# Substitutions in a nanobody against ClpS

The target is the ATP-dependent Clp protease adapter protein ClpS from Rhizobium.

Target sequence: MANQVDLSPKTVTKPKVERPRLYKVLLHNDDYTPREFVVLVLKVVFRMGAETSQRVMMTAHRMGSCVVVVCTKDVAETKVKEAMDLAKEAAFPLLFTAEPEE

Starting nanobody, numbered sequentially along the chain: EVQLQASGGGLVQAGGSLRLSCAASRSIANADSSGWYRQAPGKQRELVASIYRRGITFYPDSVKGRFAISRDNAENTVYLQMNSLKPEDTAVYYCNTRLSIDENFWGQGTQVTVSS

Backbone model:
Amino acid sequence: MANQVDLSPKTVTKPKVERPRLYKVLLHNDDYTPREFVVLVLKVVFRMGAETSQRVMMTAHRMGSCVVVVCTKDVAETKVKEAMDLAKEAAFPLLFTAEPEE
Amino acid sequence: EVQLQASGGGLVQAGGSLRLSCAASRSIANADSSGWYRQAPGKQRELVASIYRRGITFYPDSVKGRFAISRDNAENTVYLQMNSLKPEDTAVYYCNTRLSIDENFWGQGTQVTVSS
Repeated sequence: MANQVDLSPKTVTKPKVERPRLYKVLLHNDDYTPREFVVLVLKVVFRMGAETSQRVMMTAHRMGSCVVVVCTKDVAETKVKEAMDLAKEAAFPLLFTAEPEE
Repeated sequence: EVQLQASGGGLVQAGGSLRLSCAASRSIANADSSGWYRQAPGKQRELVASIYRRGITFYPDSVKGRFAISRDNAENTVYLQMNSLKPEDTAVYYCNTRLSIDENFWGQGTQVTVSS
């Protein structure tokens, strides 16, 4: 800790030992990715059941985006990468993002 | 630069099965995807099965549960097992391998004809 307070001991707020900040993973609609492929990604990467995956896909289609899951930052980034890698392999422009929940 | 040889088509009665093979001239183990497409006279070519680098498969609803794609990396060959065939499955079937976004290769077609 560098000295502050005109070089008095820095006021260090103790790191809060708290649960990590949560992140939401979003599915974004596009006009090119087949709906069945979106459902596949939701089932395989996010472990959704058939009914839930259909609802999430249709919500993204209708509203432009849909929250897929809320989780810790590391898990959200991992799931987004897995989904985006699969979309890249299939040559679809499908987009997932992770944003802080607030 | 990758040559693909499709084979295994033929005439089959409705309810029957066929297995298509697509042999590649070099390794496809690290390809982004391999897949099968079909085109009936007067229709656009449509995807019927894909297999991705990590082995995840994709099928449109029209063939899901009836068709199964698989890959044999030791033989550089992709297979399409077609079961419960229907007359509407009649088409020329083409295999495809995409090594990367800019390297996409097609085989010659193989005819599948399903009689009533």

All structures and binding effects here are computed predictions, not laboratory measurements.

1. As far as predicted binding goes, Asp32Tyr is strongly detrimental. In the starting design, our incumbent, Asp32 of CDR1 rests against the target's helical Glu89. With tyrosine there, the nanobody cannot be placed reliably on ClpS. Separating two acids might look attractive, but this position may need something the aromatic ring does not supply.

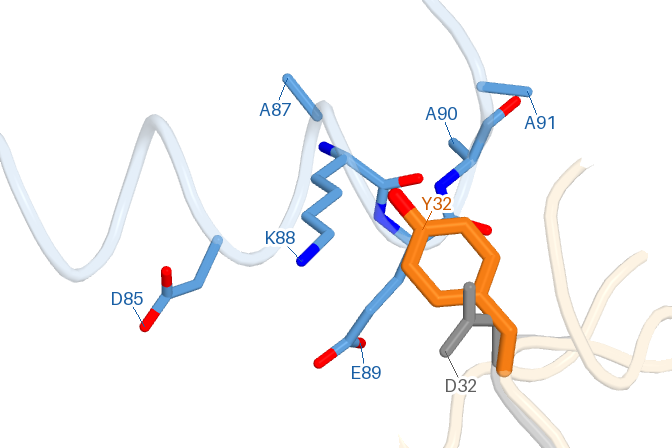
Asp32Tyr laid onto the incumbent's pose near target Asp85 and Ala87 through Ala91, with the old side chain gray, the new one orange and target residues blue. In every panel, a dashed line is a polar contact in that particular model; the text counts only contacts that most of the models share.

2. After Ser34Met, the binder is predicted to hold the target far more loosely than the incumbent does. Ser34 in CDR1 has no steady partner on ClpS, and the variant's docking is uncertain, so contacts do not explain the loss. The longer side chain may disturb the nanobody's own packing.

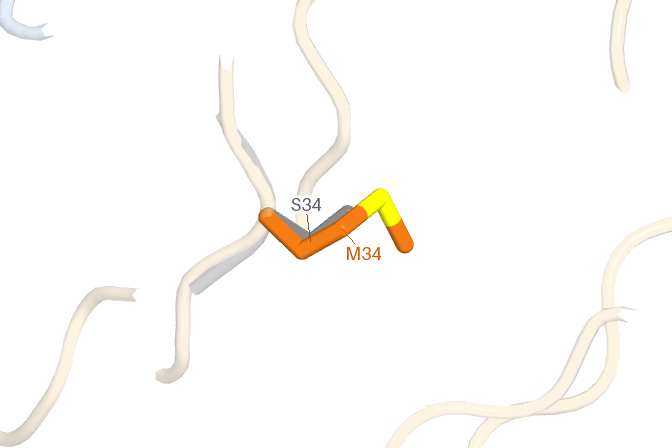
Ser34Met laid onto the incumbent's pose, with no target residue close enough to draw.

3. Asp32Ser on the binder sends predicted binding sharply down. The aspartate lay against target Glu89, whereas the serine variant finds no dependable binding mode. Since a small polar residue fails here as the large aromatic did, bulk alone is an unlikely cause, and the carboxylate itself probably matters.

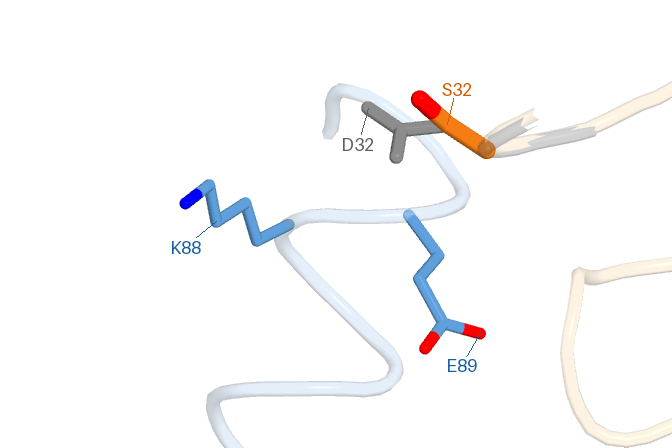
Asp32Ser superposed on the incumbent's pose beside target Lys88 and Glu89.

4. For modelled binding, Arg54Gly is detrimental, though less severely than the preceding substitutions. Arg54 in CDR2 only grazes target Glu82, Leu86 and Glu89, yet without it the complex is poorly defined. A positive charge may be useful near those acids, and glycine could also loosen the loop.

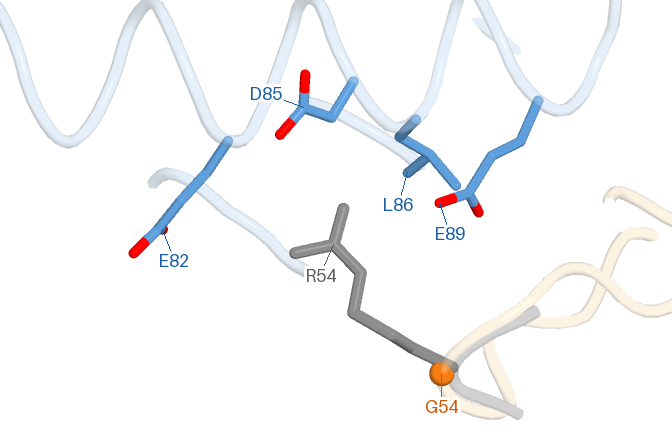
Arg54Gly laid onto the incumbent's pose near target Glu82, Asp85, Leu86 and Glu89.

5. After Ile101Glu, the binder is expected to grip the target much more tightly, and this variant becomes the incumbent. Neither residue at this CDR3 position makes steady contact with ClpS. The new interaction is elsewhere, a backbone hydrogen bond between the binder's framework Asp61 and target Glu36. The benefit therefore looks indirect, perhaps a change in how the nanobody seats itself.

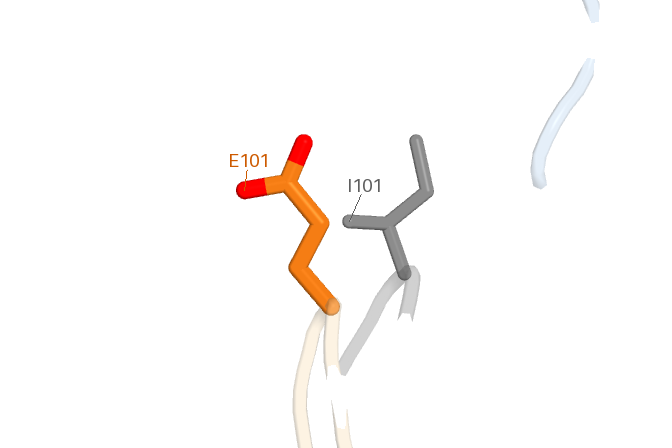
Ile101Glu, with no target residue near enough to show.

6. Ser33Pro, made on the Ile101Glu background, takes predicted binding far below the incumbent's. Ser33 in CDR1 merely brushes target Glu89, but the proline variant has no trustworthy orientation on the target. Proline restricts the backbone and removes both an amide hydrogen and the hydroxyl, so it may distort the loop beside the binder's sensitive Asp32.

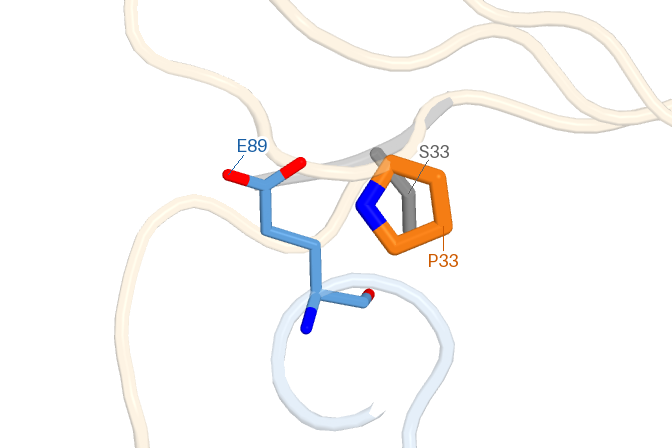
Ser33Pro superposed on the incumbent's pose next to target Glu89.

7. In terms of computed binding, Arg54Leu is very harmful. The incumbent's arginine lightly touches target Glu82 and Glu89, and with leucine no clear docking emerges. Leucine keeps much of the bulk that glycine removed and still fails, which suggests that this acidic patch favors the positive charge over a hydrocarbon.

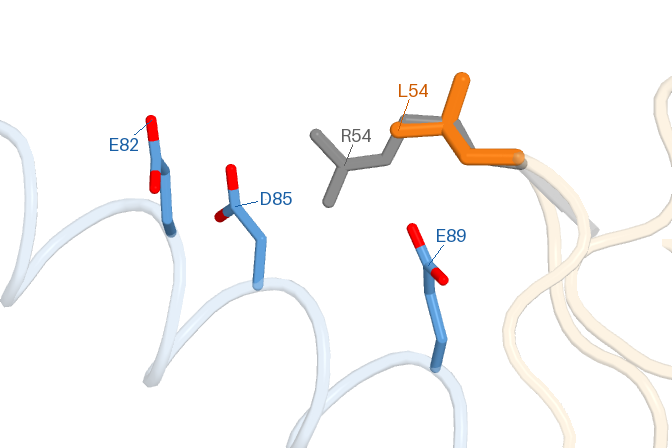
Arg54Leu laid onto the incumbent's pose near target Glu82, Asp85 and Glu89.

8. With Arg98Tyr, the modelled hold on ClpS is far weaker than the incumbent's. Arg98 in CDR3 hydrogen-bonds to the backbone of target Lys88 and Glu89, near the end of a helix, where exposed carbonyls generally suit a positively charged donor. The tyrosine variant cannot be positioned with confidence, plausibly because one neutral hydroxyl is a poor replacement for a guanidinium group.

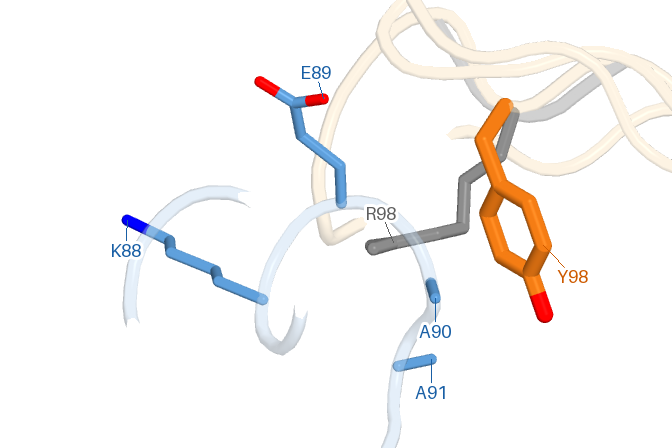
Arg98Tyr superposed on the incumbent's pose beside target Lys88, Glu89, Ala90 and Ala91.

9. Arg98Gly also brings predicted binding steeply down. Glycine has no side chain to reach the backbone of target Lys88 and Glu89, and the complex is again ill defined. Crowding by tyrosine thus seems a less likely explanation than the loss of arginine itself.

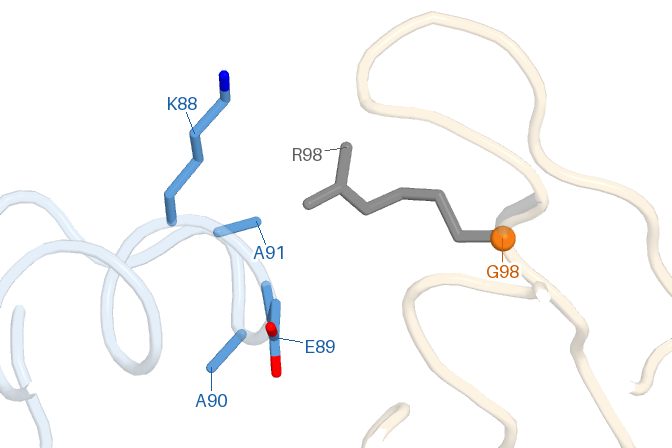
Arg98Gly laid onto the incumbent's pose near target Lys88 through Ala91.

10. As far as expected affinity goes, Tyr52Leu is highly detrimental. Tyr52 in CDR2 nestles against target Phe37, Leu86, Glu89 and Ala90, while leucine reaches only Glu89 and Ala90. The binder's Ile56 also loses target Val44. Target Glu89 gains a salt bridge from binder Arg54 and a hydrogen bond to its backbone from binder Ser33, but these polar additions apparently cannot repay the lost hydrophobic packing.

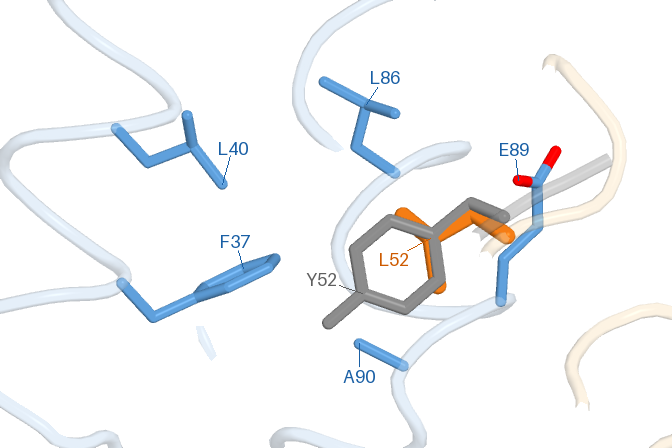
Tyr52Leu among target Phe37, Leu40, Leu86, Glu89 and Ala90.

11. After Arg98Phe, the nanobody is predicted to bind much more loosely than the incumbent. A phenyl ring cannot donate the hydrogen bonds that arginine makes to the backbone of target Lys88 and Glu89, and no reliable arrangement of the two proteins appears. Hydrophobic surface seems to be no substitute here.

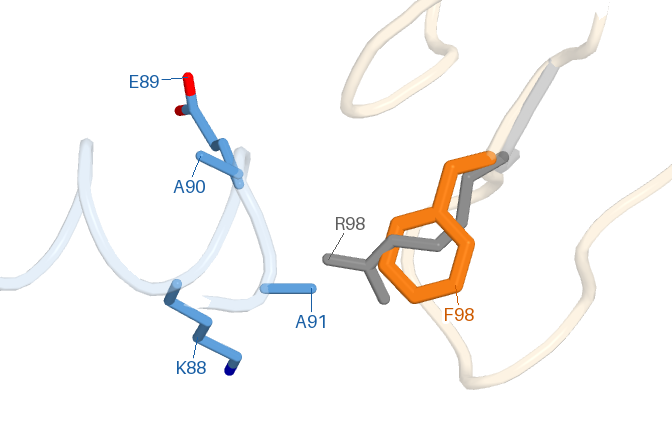
Arg98Phe superposed on the incumbent's pose next to target Lys88 through Ala91.

12. Asn104Glu leaves predicted binding about level with the incumbent's and is not carried forward. Neither asparagine nor glutamate at this CDR3 position engages ClpS steadily. Set beside Ile101Glu, this suggests that the earlier gain was specific to its position, and that simply making the loop more acidic is not enough.

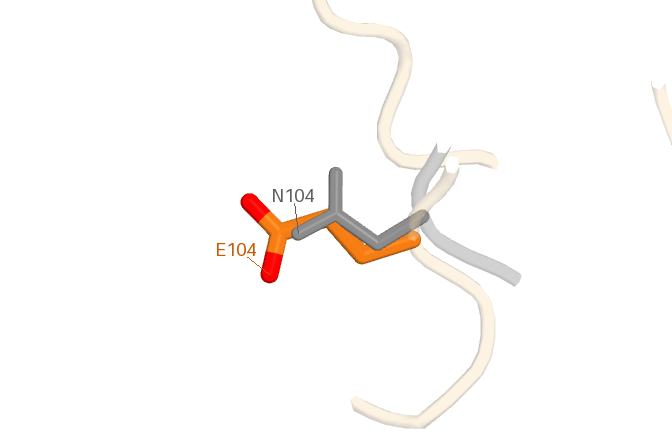
Asn104Glu, with no target residue within drawing range.

13. For computed binding to ClpS, Thr57Tyr is severely damaging. Both side chains at this CDR2 position only skim target Leu40, but other contacts shift. Binder Ile56 comes away from that leucine, and binder Arg98 loses its hydrogen bonds to the backbone of target Lys88 and Glu89. The larger residue may tilt the whole nanobody. Once again, a new salt bridge between binder Arg54 and target Glu89 does not rescue the variant.

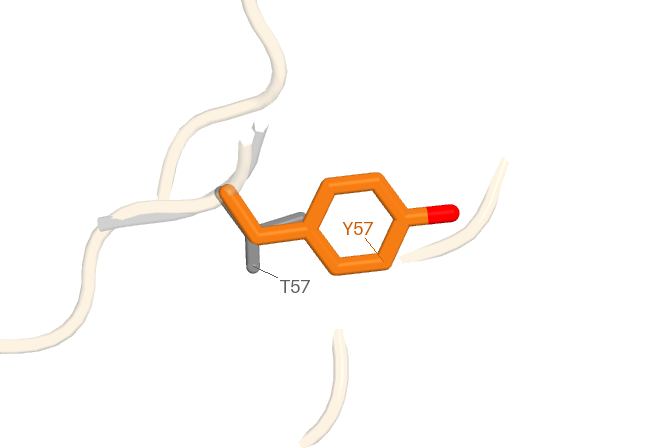
Thr57Tyr, shown without target residues because none is close enough.

14. With Arg98Gln, the binder's expected grip is far looser than the incumbent's. Arginine bonded to the backbone of target Lys88 and Glu89, whereas the glutamine variant has no convincing placement. Glutamine can donate hydrogen bonds but is shorter and neutral. Taken with tyrosine, glycine and phenylalanine, it points to a need for arginine's charge, its reach or both.

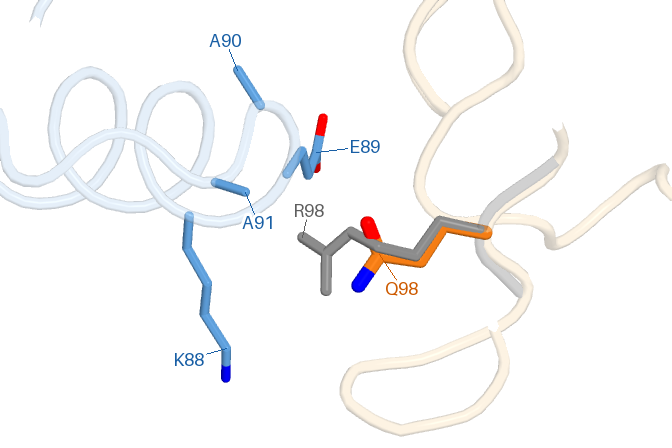
Arg98Gln laid onto the incumbent's pose beside target Lys88 through Ala91.

15. Ala31Val on the binder moves predicted binding up, and it joins Ile101Glu in the new incumbent. Neither alanine nor valine at this CDR1 position keeps a contact with the target, but the neighboring Asp32 gains a salt bridge to target Lys88. The branched side chain may settle the loop so that the carboxylate meets the lysine, which would fit the earlier signs that this acid matters.

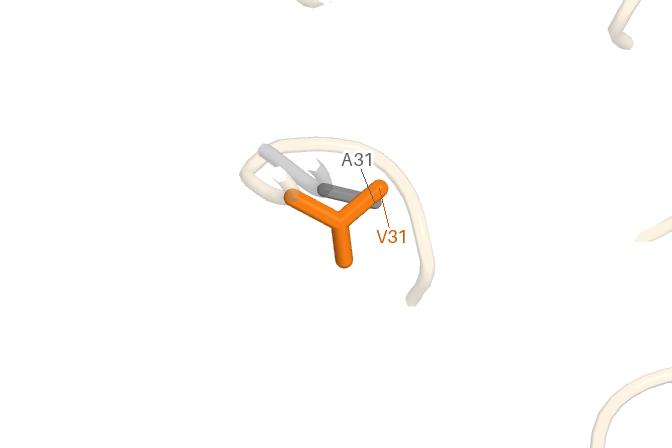
Ala31Val, with no target residue close enough to appear.

16. As far as modelled binding goes, Ile56Tyr is strongly detrimental, and the incumbent stands. Ile56 in CDR2 sits against target Leu40, Val44 and Leu86, while tyrosine keeps the latter two and loses Leu40. This aliphatic patch seems to fit a compact, branched side chain better than a long, flat ring with a polar tip.

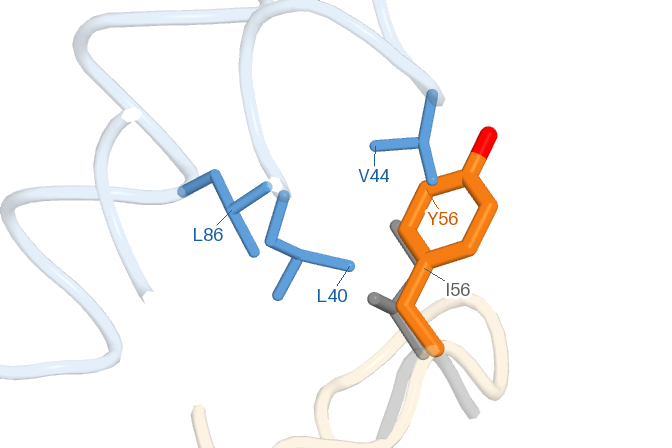
Ile56Tyr beside target Leu40, Val44 and Leu86.

The best design overall is Ala31Val + Ile101Glu: EVQLQASGGGLVQAGGSLRLSCAASRSIANVDSSGWYRQAPGKQRELVASIYRRGITFYPDSVKGRFAISRDNAENTVYLQMNSLKPEDTAVYYCNTRLSEDENFWGQGTQVTVSS

It is predicted to bind far better than the starting nanobody, with moderate confidence in the modelled interface.

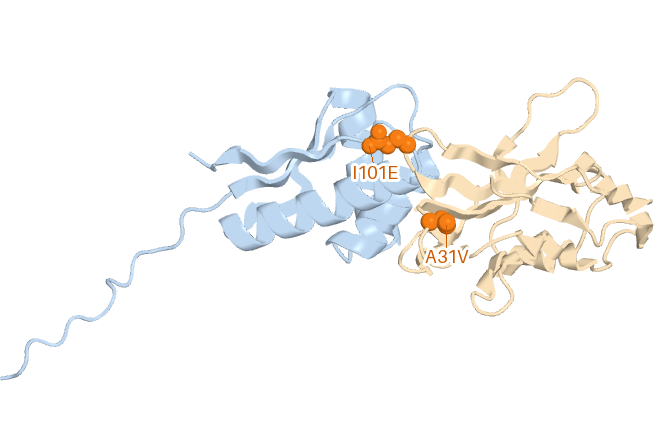
The whole final complex, with ClpS pale blue, the nanobody pale orange and its Val31 and Glu101 side chains as orange spheres.

The predictions favor a binder that covers the hydrophobic helical surface of ClpS with CDR2. That means an aromatic Tyr52 against target Phe37, Leu86, Glu89 and Ala90, and a branched aliphatic Ile56 against target Leu40, Val44 and Leu86. Binder Phe58 extends this cover over target Glu36, Phe37 and Leu40, and framework Asp61 makes a backbone hydrogen bond to that glutamate despite their like charges, although neither binder position was varied.

Around this core, the models prefer specific charged residues on the binder: Asp32 for target Lys88, Arg54 near target Glu82 and Glu89, and Arg98 at the helix end. Arg98 bonds to the target backbone in the earlier incumbents but shows only packing against target Ala91 in the final model, so the preference for arginine is clearer than its exact geometry.

Both predicted gains come from binder residues with no steady target contact, Val31 and Glu101, so such loop positions deserve exploration, though Ser34Met shows that they are not all tolerant. The predictions argue against neutralizing the binder's Asp32, Arg54 or Arg98, putting proline at 33, trading the ring at 52 for leucine, or placing tyrosine at 56 or 57. They also favor keeping the hydrophobic packing intact over gaining a salt bridge at its expense.